User: The target is an HTH arsR-type domain-containing protein from Micromonosporaceae.

Target sequence: MAGQTFLEADSVAAAALLGAIASPVRWRLLAFLADGATRCVCELQPVAAVPTGLLSYHLRVLREAGLVRATRRGTRVYYTIVADLPEQLHRALPAPGYACADPSVDEAVTR

Starting minibinder: SDFEKLFEELVEALEEMGIDTKDIKKNFKEAKKYAKENFSPKKVKILEKLLERVFKKALAILKKRLKAKKKKNG

In silico complex, binder last:
């Protein structure tokens, strides 16, 4: 009966993935990240247009579904798309050009 | 297009598993409208490629479930 145990985990994973993209807020975040850029949380706030706590929830959902990854650089957290692009752009990305002045937003997201 | 067909297949598969997809369908429609109205055509195309990969991954997971279900029934 390995198929039923396997099936339960697979259906939960598929529902979670589809649920992660079934939010206008999370779609806006994904659309903003879709070009492969690495962006700090402060750049994501105006795109999401929600309070910081709710932003951290949305980013967690995307991260746990495997759609984005977070990279900590000092006190700041940066997000990028996990999806395989034809070119891997992470090595060609400049240092983040946007300085977040609000480290509390980064702390809320990392929690 | 291809990502829209994949989305429809995914929704149908989830409904067969008893998952409520009403919010998923509504939110996908709203998100697509937003992207069309607010992003350049190039950015929309990049997003469509991303969604296509996401939907293919999810569909592959669900096809295993659907294949197992069909095998049990017949």
């Amino acid at each position: 009966m390995a198929g039923q145990t396997f099936l339960e985990a697979d259906s939960v994973a598929a529902a979670a993935l589809l649920g992660a993209i079934a939010s206008p807020v999370r779609w806006r975040l994904l659309a903003f990240l879709a070009d492969g850029a690495t962006r700090c949380v402060c750049e994501l706030q105006p795109v999401a247009a929600v309070p910081t706590g709710l932003l951290s929830y949305h980013l967690r959902v995307l991260r746990e579904a495997g759609l984005v990854r977070a990279t900590r650089r000092g006190t700041r957290v940066y997000y990028t798309i996990v999806a395989d692009l034809p070119e891997q752009l992470h090595r060609a990305l400049p240092a983040p050009g946007y300085a977040c002045a609000d480290p509390s937003v980064d702390e809320a997201v990392t929690r | 297009s291809d990502f829209e067909k994949l989305f429809e297949e995914l929704v149908e598969a989830l409904e067969e598993m008893g998952i409520d997809t009403k919010d998923i369908k509504k939110n996908f429609k709203e998100a697509k409208k937003y992207a069309k109205e607010n992003f350049s055509p190039k950015k929309v195309k990049i997003l469509e490629k991303l969604l296509e990969r996401v939907f293919k991954k999810a569909l592959a997971i669900l096809k295993k479930r659907l294949k197992a279900k069909k095998k049990k029934n017949g």

Expert: All structures and binding effects discussed here are predicted rather than measured.

User: Does the binder replacement R53->N tend to improve or spoil binding?

Expert: It is predicted to do neither, so the starting design remains the running best. On binder helix 3, arginine and asparagine both only graze target D84, which suggests the positive charge contributes little here.

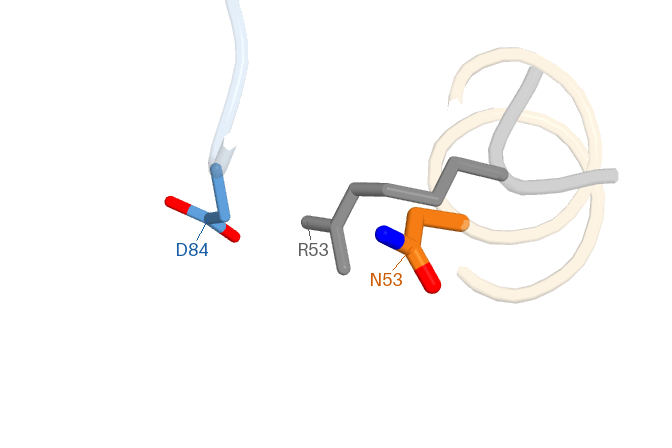
R53->N beside target D84, with the old side chain in gray, the new one in orange and the target in blue. These views use one predicted model apiece and draw its polar contacts as dashes; the discussion ignores those that don't recur across predictions.

User: What verdict would you give K49->I?

Expert: Neutral; predicted binding is flat, and K49 stays. This helix 3 lysine has no lasting contact with the target. Isoleucine reaches target loop residue P86, but that nonpolar contact brings no evident benefit.

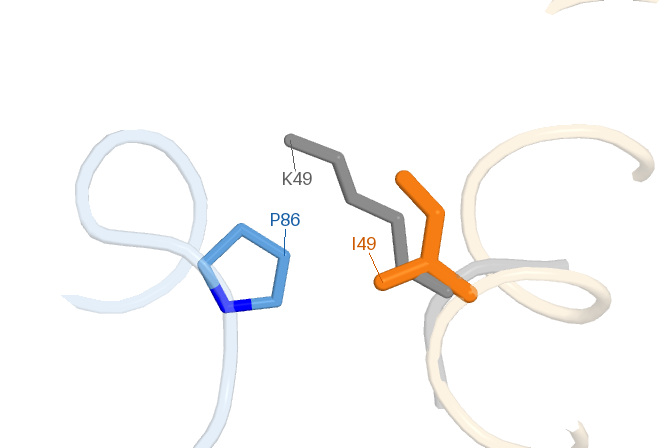
K49->I with target P86.

User: Does the L47->Q design lose affinity?

Expert: Yes, predicted affinity falls, so L47 is kept. From helix 3, the leucine nestles against target W27, L30, A31 and A34. The glutamine design cannot be placed reliably, so its contacts are unknown. A polar amide is probably costly to bury against such a hydrophobic patch.

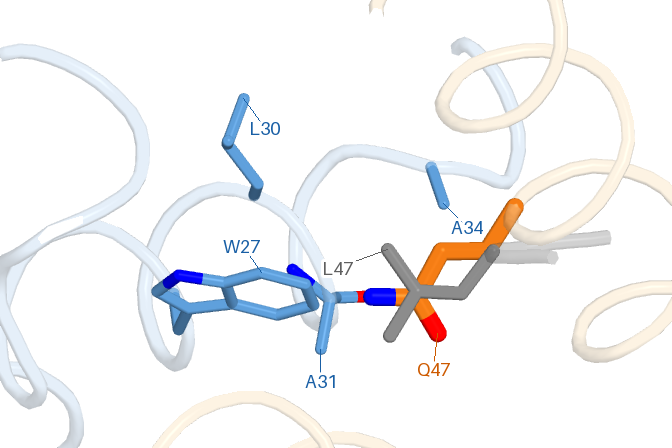
L47->Q with target W27, L30, A31 and A34.

User: Is binding gained or reduced with L62->M?

Expert: Neither; modelled binding is about the same, and L62 stays. Leucine on helix 3 rests on target A14. The longer, more flexible methionine also reaches target S11, and binder K43 meets target A31, but the extra contact seems to add little.

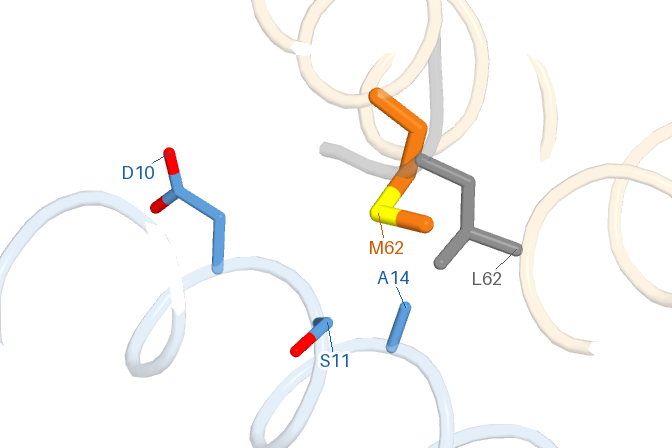
L62->M with target D10, S11 and A14.

User: Choose one label for E30->Q: beneficial, detrimental or neutral.

Expert: Neutral in the prediction, so it is not adopted. Either side chain on helix 2 merely brushes target P24, so removing the negative charge probably changes little at the interface.

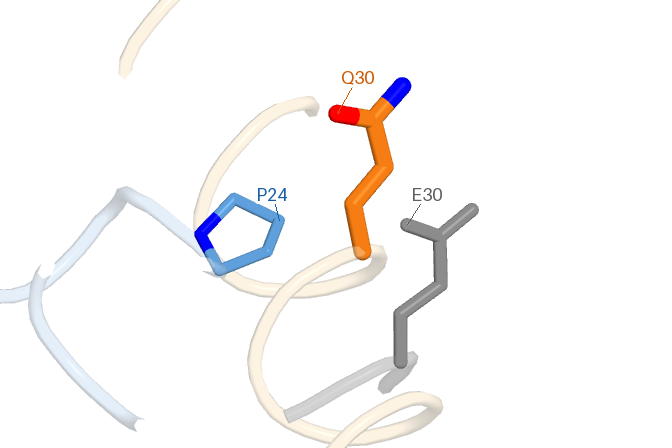
E30->Q with target P24.

User: Does A31->T improve or spoil binding?

Expert: It improves predicted binding greatly, and this design becomes the running best. Alanine on helix 2 touches target W27. Threonine keeps that contact, extends to target A22, S23 and P24, and hydrogen-bonds to the S23 backbone. Its hydroxyl and methyl groups likely suit a spot where polar loop backbone lies beside nonpolar side chains. Elsewhere, binder L62 picks up target D10 and S11, while binder F28 leaves target W27.

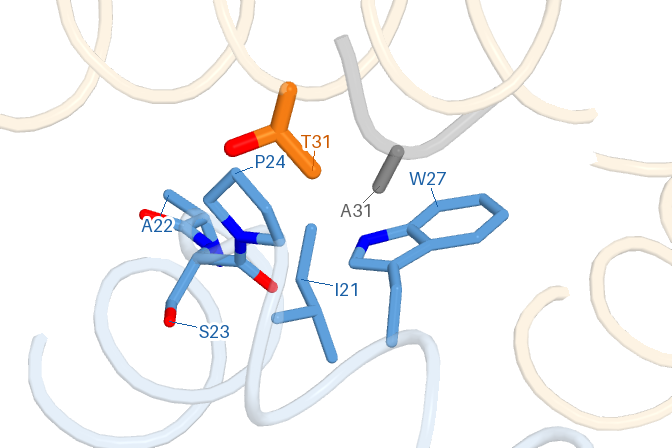
A31->T with target A22, S23, P24 and W27.

User: With T31 in place, what is your verdict on F28->L?

Expert: Unfavourable; predicted binding goes down, and F28 stays. This helix 2 phenylalanine now lies against target I21. Leucine touches both I21 and neighbouring A22, and binder L50 gains target A34, but binder F7 loses target I21. The aromatic ring may organise the surrounding packing better than leucine does.

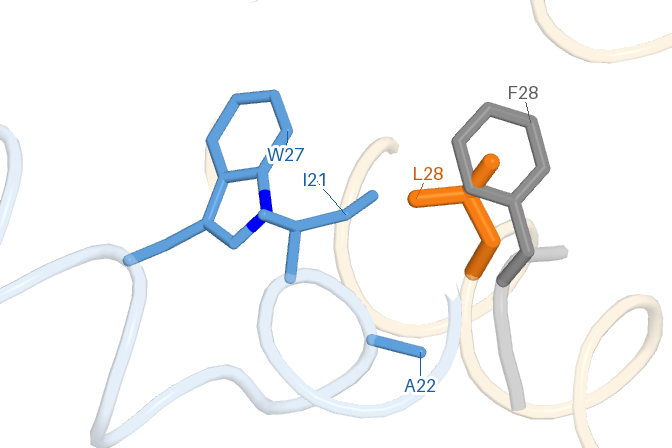
F28->L with target I21, A22 and W27.

User: Does the V54->H design lose affinity?

Expert: No, it gains predicted affinity and becomes the running best. Valine on helix 3 contacts target L17, L67 and A83. Histidine keeps the leucines, trades A83 for target V82 and hydrogen-bonds to the V82 backbone. Its ring plausibly helps by packing against nonpolar side chains while offering a nitrogen to the loop. Binder K57 also gains target D84, while binder L14 loses target L18.

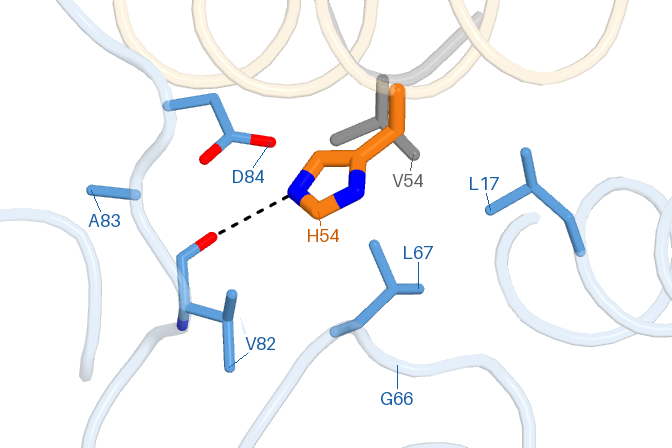
V54->H with target L17, L67, V82 and A83.

User: Is binding gained or reduced with K57->R?

Expert: Neither, as computed, so K57 stays. The helix 3 lysine forms a salt bridge with target D84, whereas arginine only skims target L85. Losing the bridge without a penalty suggests it is dispensable.

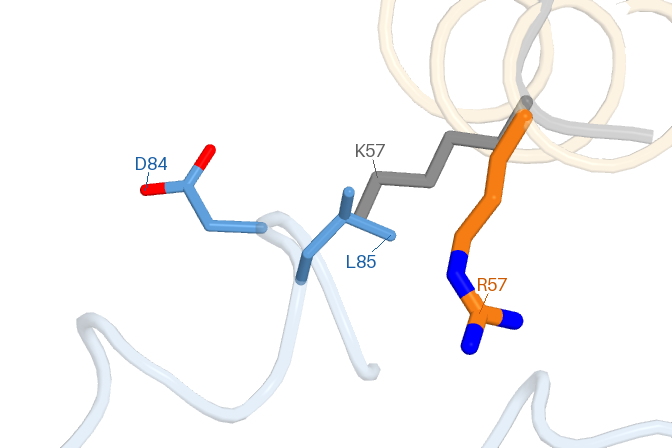
K57->R with target D84 and L85.

User: Is F7->A beneficial, detrimental or neutral?

Expert: Detrimental to predicted binding, so it is dropped. Phenylalanine on helix 1 covers target L18 and I21, while alanine makes no stable contact, probably leaving that hydrophobic surface less well covered. Binder F3 and K32 also lose target W27, and binder T31 loses target P24, although binder L51 gains W27.

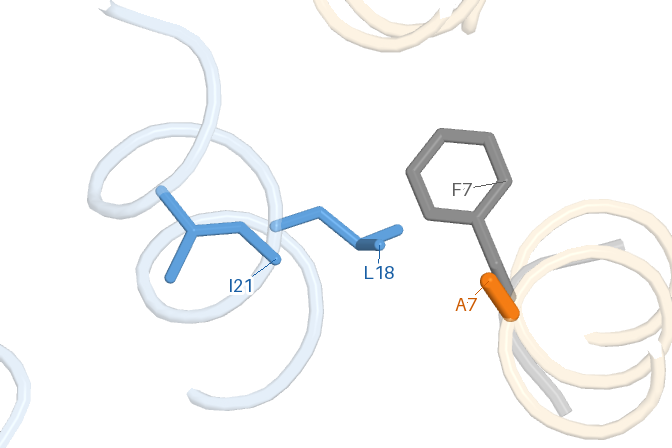
F7->A with target L18 and I21.

User: Does F7->L tend to improve or spoil binding?

Expert: It spoils predicted binding severely, and F7 stays. Leucine scarcely reaches target L18 and I21, where the ring sits snugly. Binder F3 shifts from target W27 to I21, binder L50 shifts from target I81 to A34, and binder L51 replaces K32 against target W27. Hydrophobicity alone seems insufficient here, though the contacts do not explain why leucine fares worse than alanine.

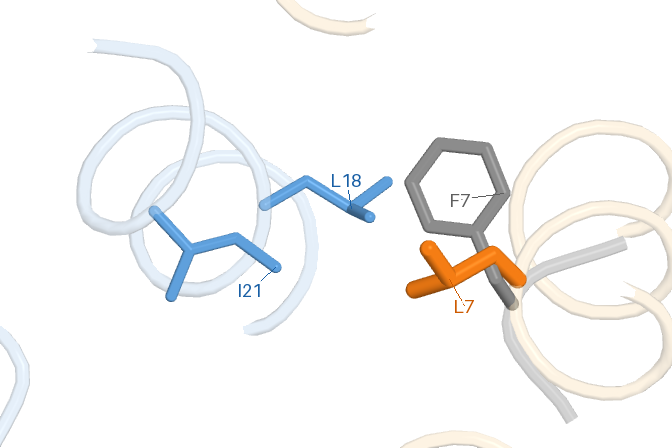
F7->L with target L18 and I21.

User: What verdict would you give I19->V?

Expert: Neutral; expected binding is flat, and I19 stays. This binder loop residue leans on target S11, while the shorter valine only grazes target L7, S11 and A15. Binder M17 moves from target L7 to E8, and binder K57 and R65 lose target D84 and L7 respectively. These contacts appear to carry little weight.

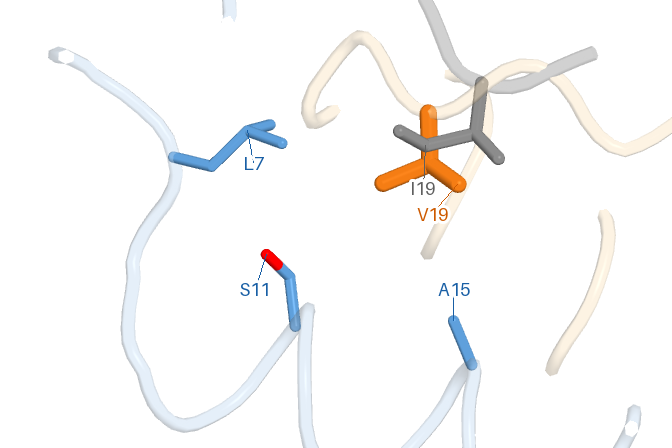
I19->V with target L7, S11 and A15.

User: Does the K69->F design lose affinity?

Expert: No, predicted affinity is preserved, and the running best is unchanged. Lysine near the end of helix 3 touches target L7. Phenylalanine adds target Q4, while binder K57 loses target D84. An aromatic ring seems to offer no net advantage near the target's N-terminus.

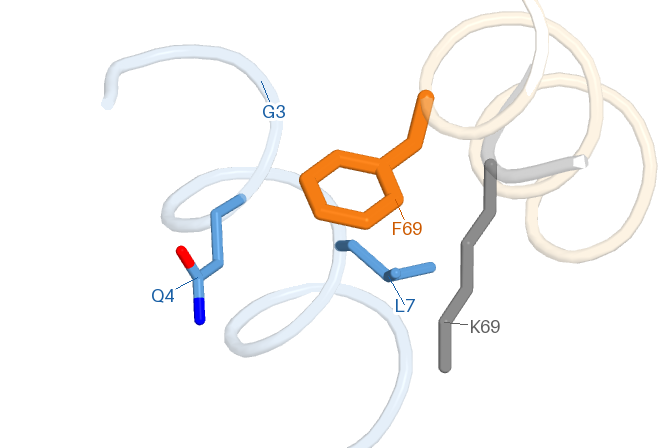
K69->F with target G3, Q4 and L7.

User: Is binding gained or reduced with L50->I?

Expert: Gained, in the prediction, so I50 joins T31 and H54 in the running best. Leucine on helix 3 contacts target I81 and A83, and isoleucine holds these while adding target A34. Branching closer to the backbone may fit better between the target's helix and strand. Binder I46 also gains target A34 and binder L51 gains target W27, while binder T31, K32 and K57 lose target P24, W27 and D84 respectively.

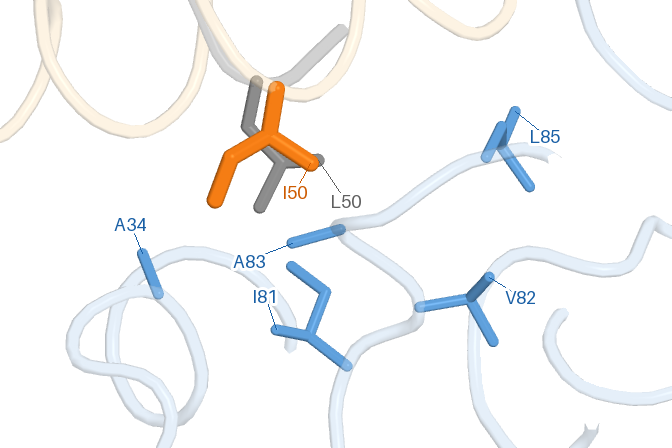
L50->I with target A34, I81 and A83.

User: Which label fits F55->L: beneficial, detrimental or neutral?

Expert: Neutral, as modelled, so F55 stays. The ring on helix 3 spans target L17, L18 and I21, and leucine gives up L18. Binder L10 gains target A14, and binder R53 hydrogen-bonds to the target D84 backbone, while binder F28 and I46 lose target I21 and A34 respectively. The gains and losses may cancel.

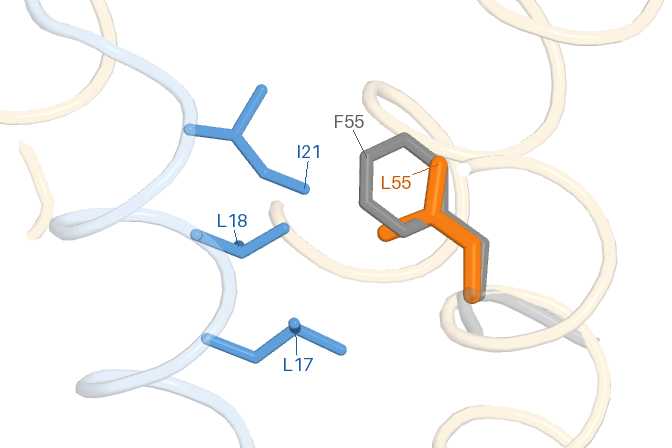
F55->L with target L17, L18 and I21.

User: Does R65->L improve or spoil binding?

Expert: It is expected to do neither, and R65 stays. The helix 3 arginine forms a salt bridge with target D10, while leucine hardly reaches target E8. The bridge may be worth little because water competes for both charges.

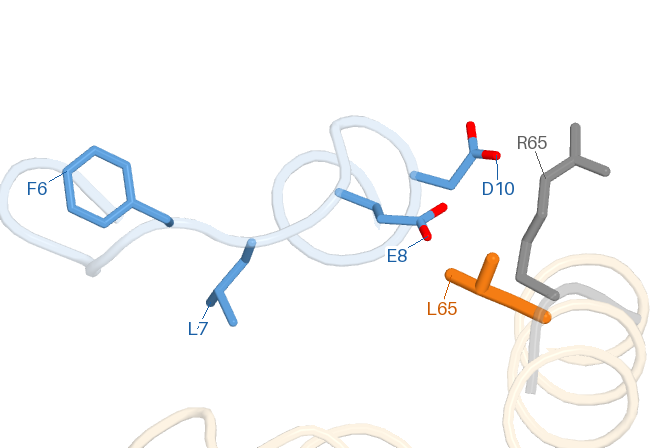
R65->L with target L7, E8 and D10.

User: What is your verdict on M17->V?

Expert: Neutral; computed binding is level, and M17 stays. Methionine on helix 1 lies against target S11, and valine meets target L7 instead, apparently an even exchange.

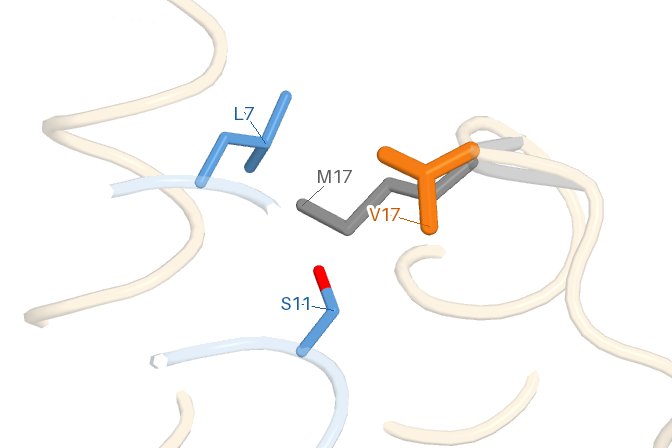
M17->V with target L7 and S11.

User: Which design is best overall?

Expert: The one carrying A31->T + V54->H + L50->I. It is predicted to bind far better than the start, and its interface is modelled with confidence.

Its sequence: SDFEKLFEELVEALEEMGIDTKDIKKNFKETKKYAKENFSPKKVKILEKILERHFKKALAILKKRLKAKKKKNG

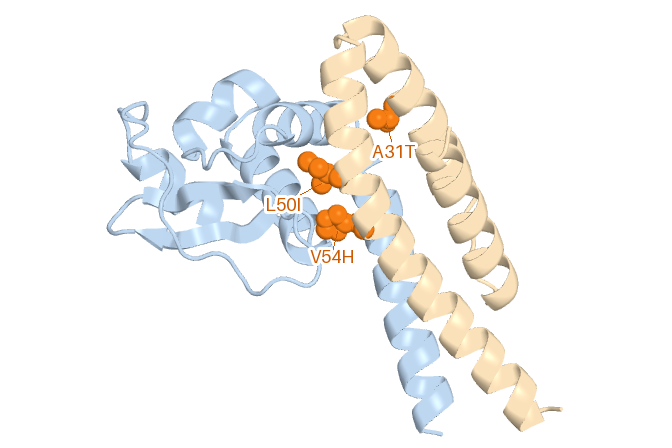
The whole final complex, with the target in pale blue, the binder in pale orange and the side chains that differ from the start as orange spheres.

User: What does this target want from a binder?

Expert: The predictions favour a hydrophobic face with polar groups placed to meet the target's loop backbone. Threonine at binder position 31 and histidine at 54 each combine packing with a backbone hydrogen bond, to target S23 and V82 respectively.

In the nonpolar core, shape appears to matter. The predictions favour phenylalanine at binder positions 7 and 28, over target L18 and I21; leucine at 47, against target W27, L30 and A31; and isoleucine at 50, among target A34, I81 and A83.

They argue against shrinking binder F7 or F28, even to leucine, and against a polar amide at 47, although position 55 tolerates leucine. Extra nonpolar contact from binder positions 49, 62 or 69 brings no clear predicted gain, and the salt bridges from 57 and 65 appear optional.